A phenylalanine at the end of a helix is the most distinctive residue of this site on the target, a DUF4261 domain-containing protein from Paenibacillus. The binder is a 113-residue nanobody, numbered sequentially along its chain. All structures and outcomes here are computed predictions, untested by experiment.

Target sequence: MGQELVNQIDTTYSVELLFEEVPIVDVDKIAKDLFRNFGINIVLNNDDNEVVIITFTDYQVEIQEGVILNVQYIFNRSYSQVDNKRIAPALQQTWDFEKANETVCRAKYSCLLSDVFASQLDYRSRVELFNIVLLTILKNTNCIAVNWKSSQKISDPESFISRFENGEYLNGALNVRMFKLEQTNDEMIMDTVGLSGLGLPDIQCRFNNITSSEIASLLYGYGNYIFENGDIFEDGDSLDGTGEIQKWICKREMSLLNPKRVVLNIKPQK

Starting nanobody: EVQLVESGGGVVQPGGSLRLSCVASRIPSRLGYLAWYRQTPGNQRDWLATILFRNIANYADSVKGRFTVSRDNAKNTVYLQMNSLRPEDTALYYCRDTVRDYWGQGTLVTVSS

Backbone model:
């Protein structure tokens, strides 16, 4: 990636699984369901009471010339106490989970699910595998909330399952955030979070006198489009609008918001 | 509502080939999570093959190397190409949406001389 503005791919992709009661996780049932429903073959190393290593024998990556490894996930069954301060930023930018605050307040335990050696997979396959594993875990556990580290949002397990069933494959992996810019006349900024860790640009829009619902529609729409088609937009490209503004112009730049990353900044075409 | 319709079954001699089709209607998204199963009388449905959203295909050991699953998104169709058929492949073949748990009605394959 010489001098181009591109995002670095995250070496791990992780979620926290939150539980009200001591987690009950039947890893053998999860393995059976992965195989029976998706034909995914795994080898479990669960000799450690705290950590399960899940090796995906059909998913291989080359980490350097001649070195081929299987993709692995780590599921940490050694649950931690929930730290509400750590979770608060995701709660503030969670818009599709009405009882998120109440639910997270009930959470007493967390388990971590992370991929390992998966950053070399095609990013679409990486997210697909992660979603399938997460879906299978959620159907087989008493998890009450999912904290997405990459997209900085909290998911309701029942809603994640239902939306995945309806083909919304980024319903946890992609988030749209909204902030009011201080010391401005009602100026807002909205962005996507979740694409930059996959090596794609997120989308950013600074605006006024436009409804946030129109911008949200635009950002979710083009965020999904970028995920499906890759990093295909060039500076000056025109994007179709989803509301009153018919055309938008994009420019690749560093984000105005944290985390600092490469984004496609969009604004109305004159 | 999702509707899955299998077709392409029939009678074939050992060593022969068939291609089964599964056409999906009213799917809100792409055909990422369809799988093929088969069933003989008095037995459970056995998983055969799954095609994932990114064209990664997984196969049961009993059919690996003989069966190939593929997808045509433009036609909302998943295919099962079955080669080197054996009498023990005789069964009712189903496609299933493994996420939503919808099943087709099945298509019969008979392999006999």

Each round mutates the incumbent, the best design so far.

## Round 1: position 55

What is the net effect on binding of mutating the nanobody's Asn55 to Gly?

Result: A predicted gain, and the mutation is kept. The starting design has no reliable docking position, and Gly55, in CDR2, makes no lasting target contact. Glycine's flexibility may help the loop turn.

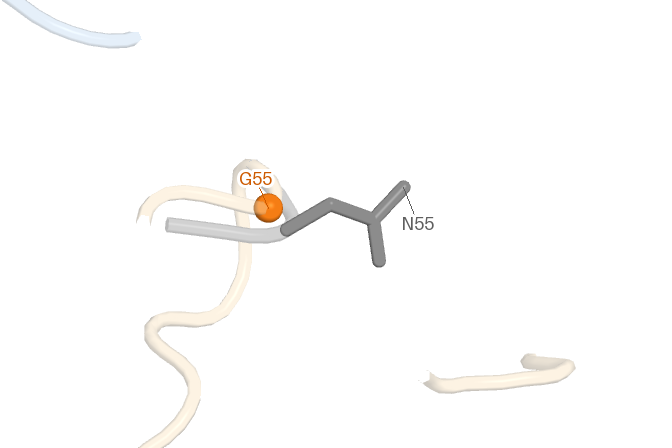
Asn55 to Gly, old side chain gray and new orange; target residues, blue elsewhere, are too distant to appear. Here and below, any dashes link polar atoms that lie close in one sampled model; the description keeps to bonds found in a majority of the models.

## Round 2: positions 54 and 58

How is binding affected by Arg54 to Phe with Asn58 to Ser?

Result: Positively, by prediction, and both carry forward. Phe54 keeps arginine's contacts with target Arg124 and Glu128, and trades a salt bridge to Glu228 for packing against Tyr169 and Phe227. Ser58 retains a hydrogen bond to the backbone of target Gly39. Aromatic packing plausibly helps, though neither mutation is tested alone.

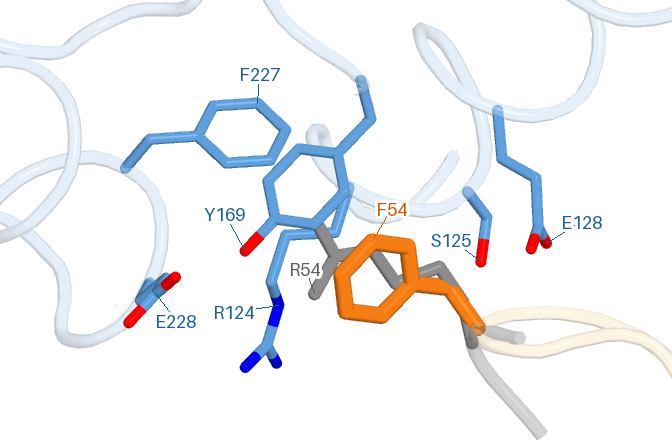
Arg54 to Phe, with target Arg124, Glu128, Tyr169, Phe227 and Glu228.

## Round 3: positions 98 and 99

Following Thr98 to Asn and Val99 to Ser, how does the binder compare with the incumbent?

Result: It is predicted to bind far worse, so both are dropped. In the incumbent's CDR3, Thr98 hydrogen-bonds to the backbone of target Asn37, while Val99 rests against target Phe38 and Glu165. The variant cannot be placed reliably. Losing hydrophobic cover for Phe38 could be responsible, but so could Asn98.

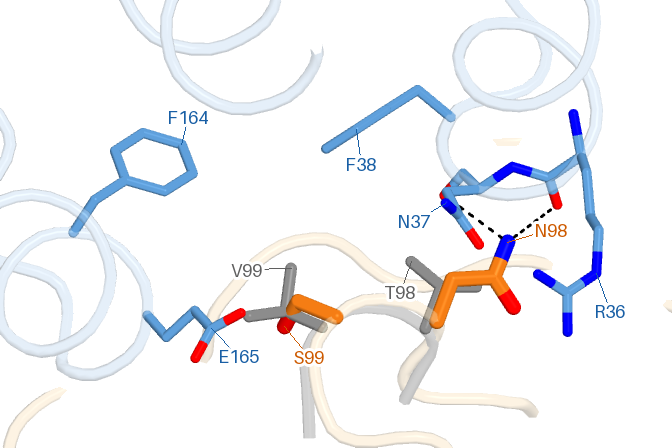
Thr98 to Asn and Val99 to Ser, with target Asn37, Phe38 and Glu165.

## Round 4: positions 29 and 52

Will the target be bound less tightly after Ser29 to Gln and Leu52 to Val?

Result: Yes, less tightly as modelled, and the incumbent stays. Gln29, in CDR1, loses serine's hydrogen bond to the backbone of target Asn166. In CDR2, Leu52 touches target Phe38, Glu128 and Ile132, whereas the shorter valine reaches only Glu128. Either loss could matter.

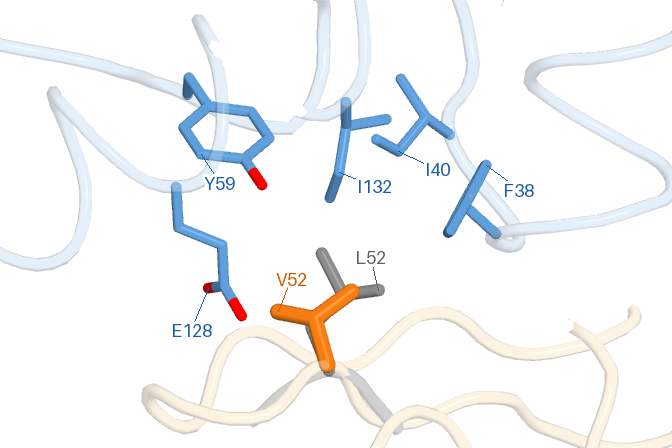
Leu52 to Val, with target Phe38, Glu128 and Ile132.

## Round 5: position 52

What is the net effect of Leu52 to Tyr?

Result: A large loss in predicted binding, so leucine remains. Its fit against target Phe38, Glu128 and Ile132 gives way to an uncertain pose. Tyrosine is probably too bulky or too polar for this space.

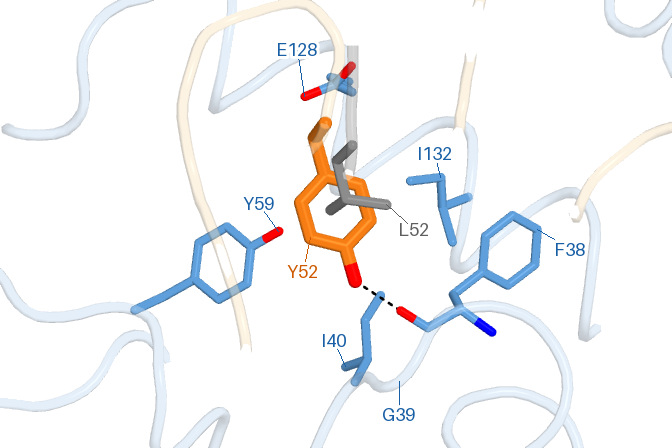
Leu52 to Tyr, with target Phe38, Glu128 and Ile132.

## Round 6: position 33

How does Tyr33 to Glu affect binding?

Result: Very negatively, by prediction, and it is discarded. Tyr33, in CDR1, lies against target Phe38, Ile132 and Phe164 and hydrogen-bonds to Glu128. With glutamate, no dependable pose emerges. A negative charge likely suits neither the hydrophobic patch nor its acidic neighbour.

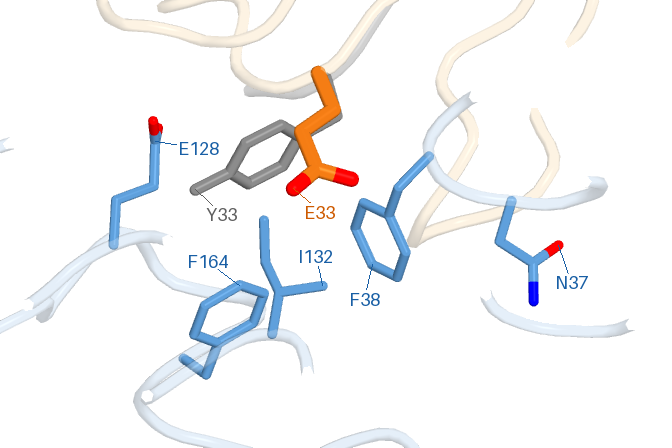
Tyr33 to Glu, overlaid on the earlier design's pose, with target Phe38, Glu128, Ile132 and Phe164.

## Round 7: position 53

After Phe53 to Arg, how does the binder compare with the incumbent?

Result: It is expected to bind better and takes over. Both versions of this CDR2 residue touch target Tyr169 and make a backbone hydrogen bond to Glu128. Elsewhere, binder Val99 gains contact with target Phe164, while binder Ser29 loses its hydrogen bond. These contacts do not clearly explain the gain.

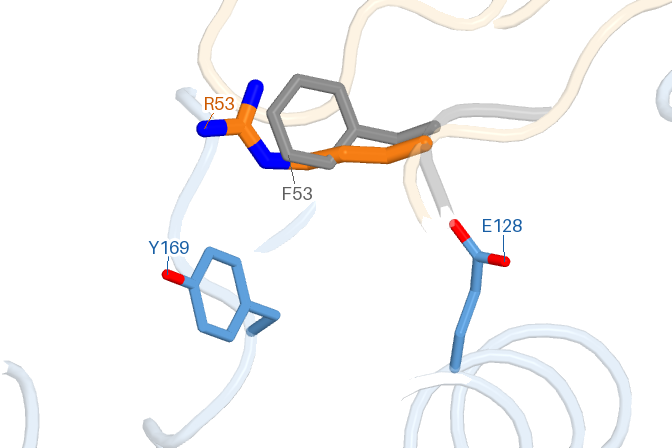
Phe53 to Arg, with target Glu128 and Tyr169.

## Round 8: positions 33 and 96

Will the target be held less tightly after Tyr33 to Pro and Arg96 to Pro?

Result: No, about equally tightly as computed, and the incumbent stands. Of tyrosine's target partners, Pro33 keeps only Phe38. Pro96 removes a CDR3 positive charge near target Arg36, and binder Arg53 gains a salt bridge to target Glu228. Better electrostatics may offset the lost packing.

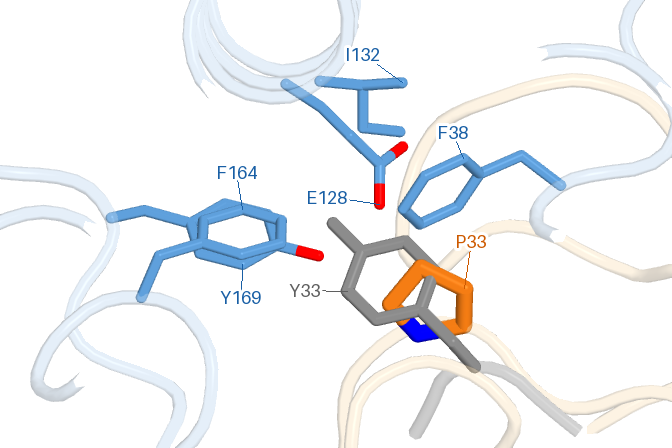
Tyr33 to Pro, with target Phe38, Glu128, Ile132 and Phe164.

## Round 9: position 52

With Arg53 now in the binder, what is the net effect of Leu52 to Tyr?

Result: Again a large predicted loss, and leucine stays. Here it nestles against target Ile40 as well as Phe38, Glu128 and Ile132, while the tyrosine variant has no trustworthy pose. The repeat supports the idea of a confined hydrophobic space.

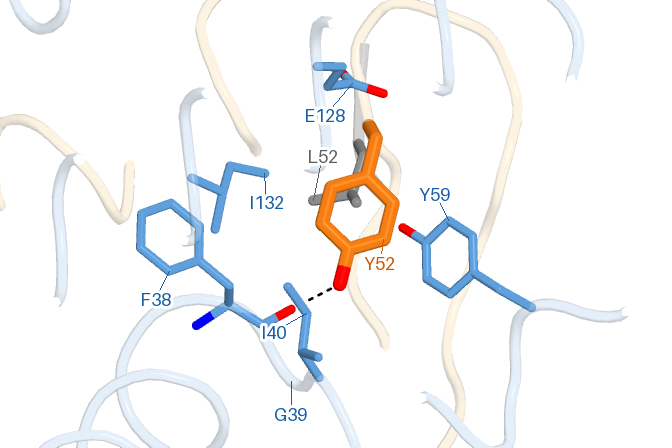
Leu52 to Tyr, with target Phe38, Ile40, Glu128 and Ile132.

## Round 10: positions 56 and 99

How is binding affected by Ile56 to Leu with Val99 to Leu?

Result: Positively, as modelled, and both are kept. In CDR2, Leu56 retains target Tyr59 and exchanges Asp58 for Ser125 and Leu129. Leu99 still meets target Phe38 and Glu165 but loses Phe164. Among other shifts, binder Phe54 gains a backbone hydrogen bond to target Ser125, and binder Trp47 and Thr50 reach target Gly39. The benefit may come from this broader resettling.

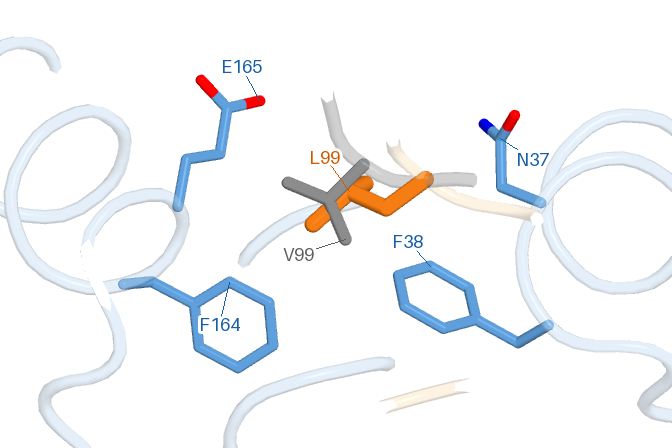
Val99 to Leu, with target Phe38, Phe164 and Glu165.

## Round 11: positions 54 and 55

Following Phe54 to Gly and Gly55 to Leu, how does the binder compare with the incumbent?

Result: Its predicted binding is far worse, and neither is retained. Gly54 keeps a backbone hydrogen bond to target Glu128 but loses the one to Ser125, along with all the ring's packing. Leu55 finds no stable partner. Removing the ring is a likely cause, though leucine may also strain the turn.

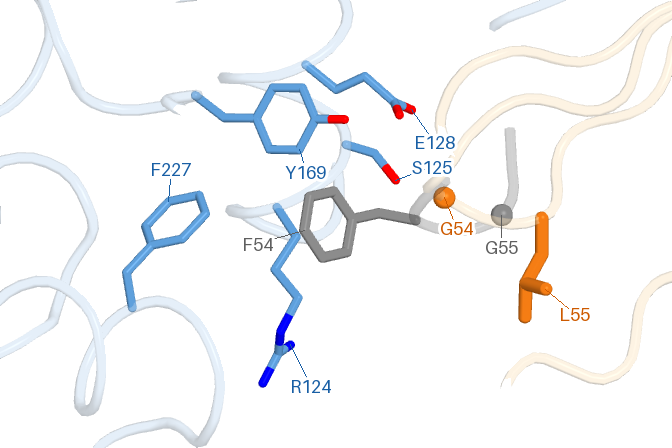
Phe54 to Gly and Gly55 to Leu, with target Arg124, Ser125, Glu128, Tyr169 and Phe227.

## Round 12: positions 33 and 98

Will the target be bound less tightly after Tyr33 to Val and Thr98 to Ser?

Result: No, more tightly by prediction, making this the incumbent. Val33 touches only target Phe38, giving up Glu128, Ile132 and Phe164. Ser98 keeps the hydrogen bond to target Asn37 and now meets Phe38. The smaller side chains may let neighbours settle: binder Thr50 hydrogen-bonds to the backbone of target Phe38, Arg53 pairs with target Glu228, and Leu99 reaches target Phe164.

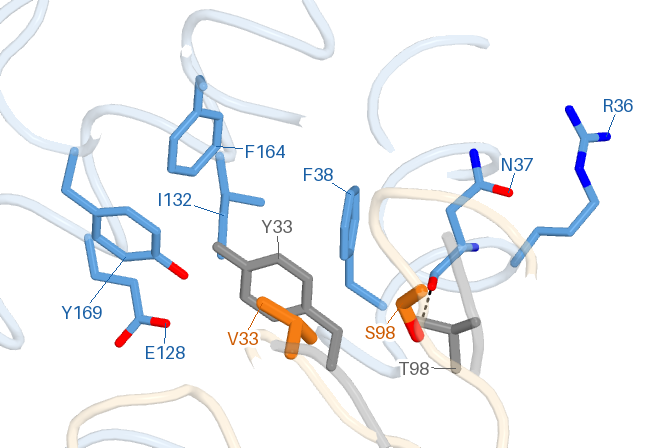
Tyr33 to Val and Thr98 to Ser, with target Asn37, Phe38, Ile132 and Phe164.

## Round 13: positions 30, 34 and 57

What is the net effect of combining Arg30 to Lys, Leu34 to Met and Ala57 to Thr?

Result: A gain in computed binding, and all three carry forward. Lys30 now grazes target Glu228, Met34 is as uninvolved as leucine, and Thr57, like alanine, only brushes target Asp58 and Tyr59. The effect may be indirect, since binder Val33 reaches target Ile132, and binder Ser29 and Arg96 gain hydrogen bonds to the backbones of target Asn166 and Asn37, respectively.

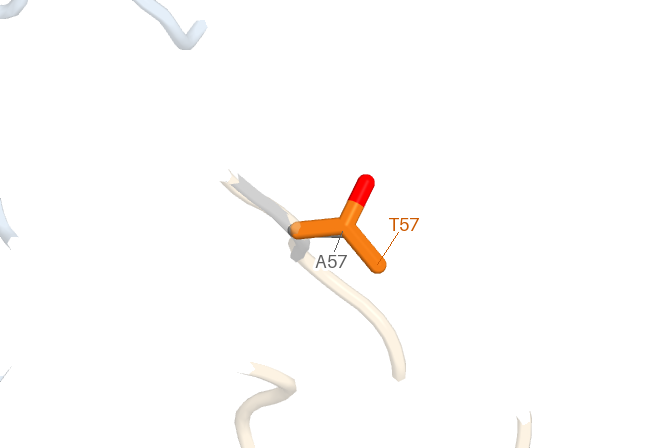
Ala57 to Thr, with no target residue near enough to be drawn.

## Round 14: position 54

How does Phe54 to Tyr affect binding?

Result: Hardly at all, by prediction, so phenylalanine stays. Tyrosine preserves the ring's contacts and adds packing and a hydrogen bond with target Glu228. That bond may only repay the cost of stripping water from the polar groups.

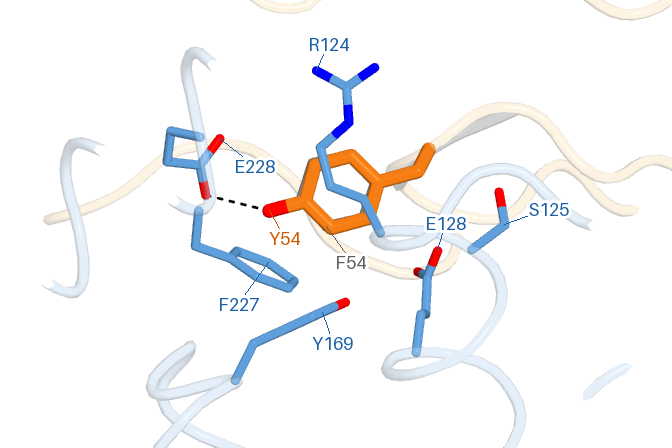
Phe54 to Tyr, with target Tyr169, Phe227 and Glu228.

## What does this target want from a binder?

The best design overall comes from round 13 and is predicted to bind far better than the start, with a confidently modelled interface.

Final nanobody: EVQLVESGGGVVQPGGSLRLSCVASRIPSKLGVMAWYRQTPGNQRDWLATILRFGLTSYADSVKGRFTVSRDNAKNTVYLQMNSLRPEDTALYYCRDSLRDYWGQGTLVTVSS

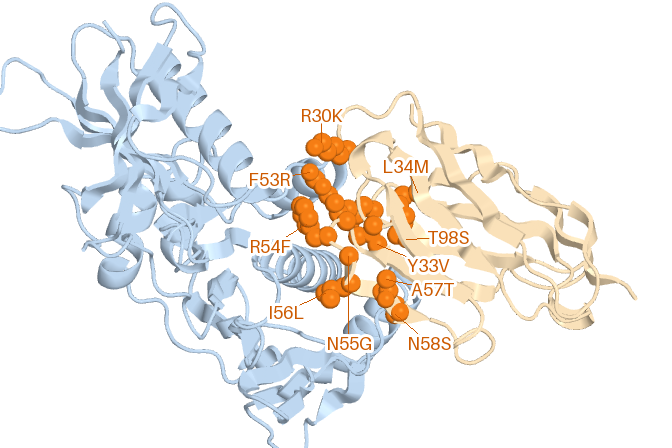
The final complex, target pale blue and binder pale orange, with side chains that differ from the start as orange spheres.

The predictions favor modestly sized hydrophobic side chains over the target's Phe38, Ile132 and Phe164, supplied by binder Val33, Leu52 and Leu99. They also favor an aromatic ring at binder position 54 against target Tyr169 and Phe227, flanked by Arg53, which can pair with target Glu228, and a flexible Gly55. Binder Leu56 and Trp47 extend the packing to target Tyr59 and Phe35. Binder Ser29, Thr50, Ser58 and Ser98 are small polar residues that hydrogen-bond to the target's backbone. Many of these choices are tested only in combination, and some not at all.

In the binder, the predictions argue most directly against tyrosine at 52 and glutamate at 33. Paired mutations also caution against shortening Leu52, removing the ring at 54 or making position 99 polar.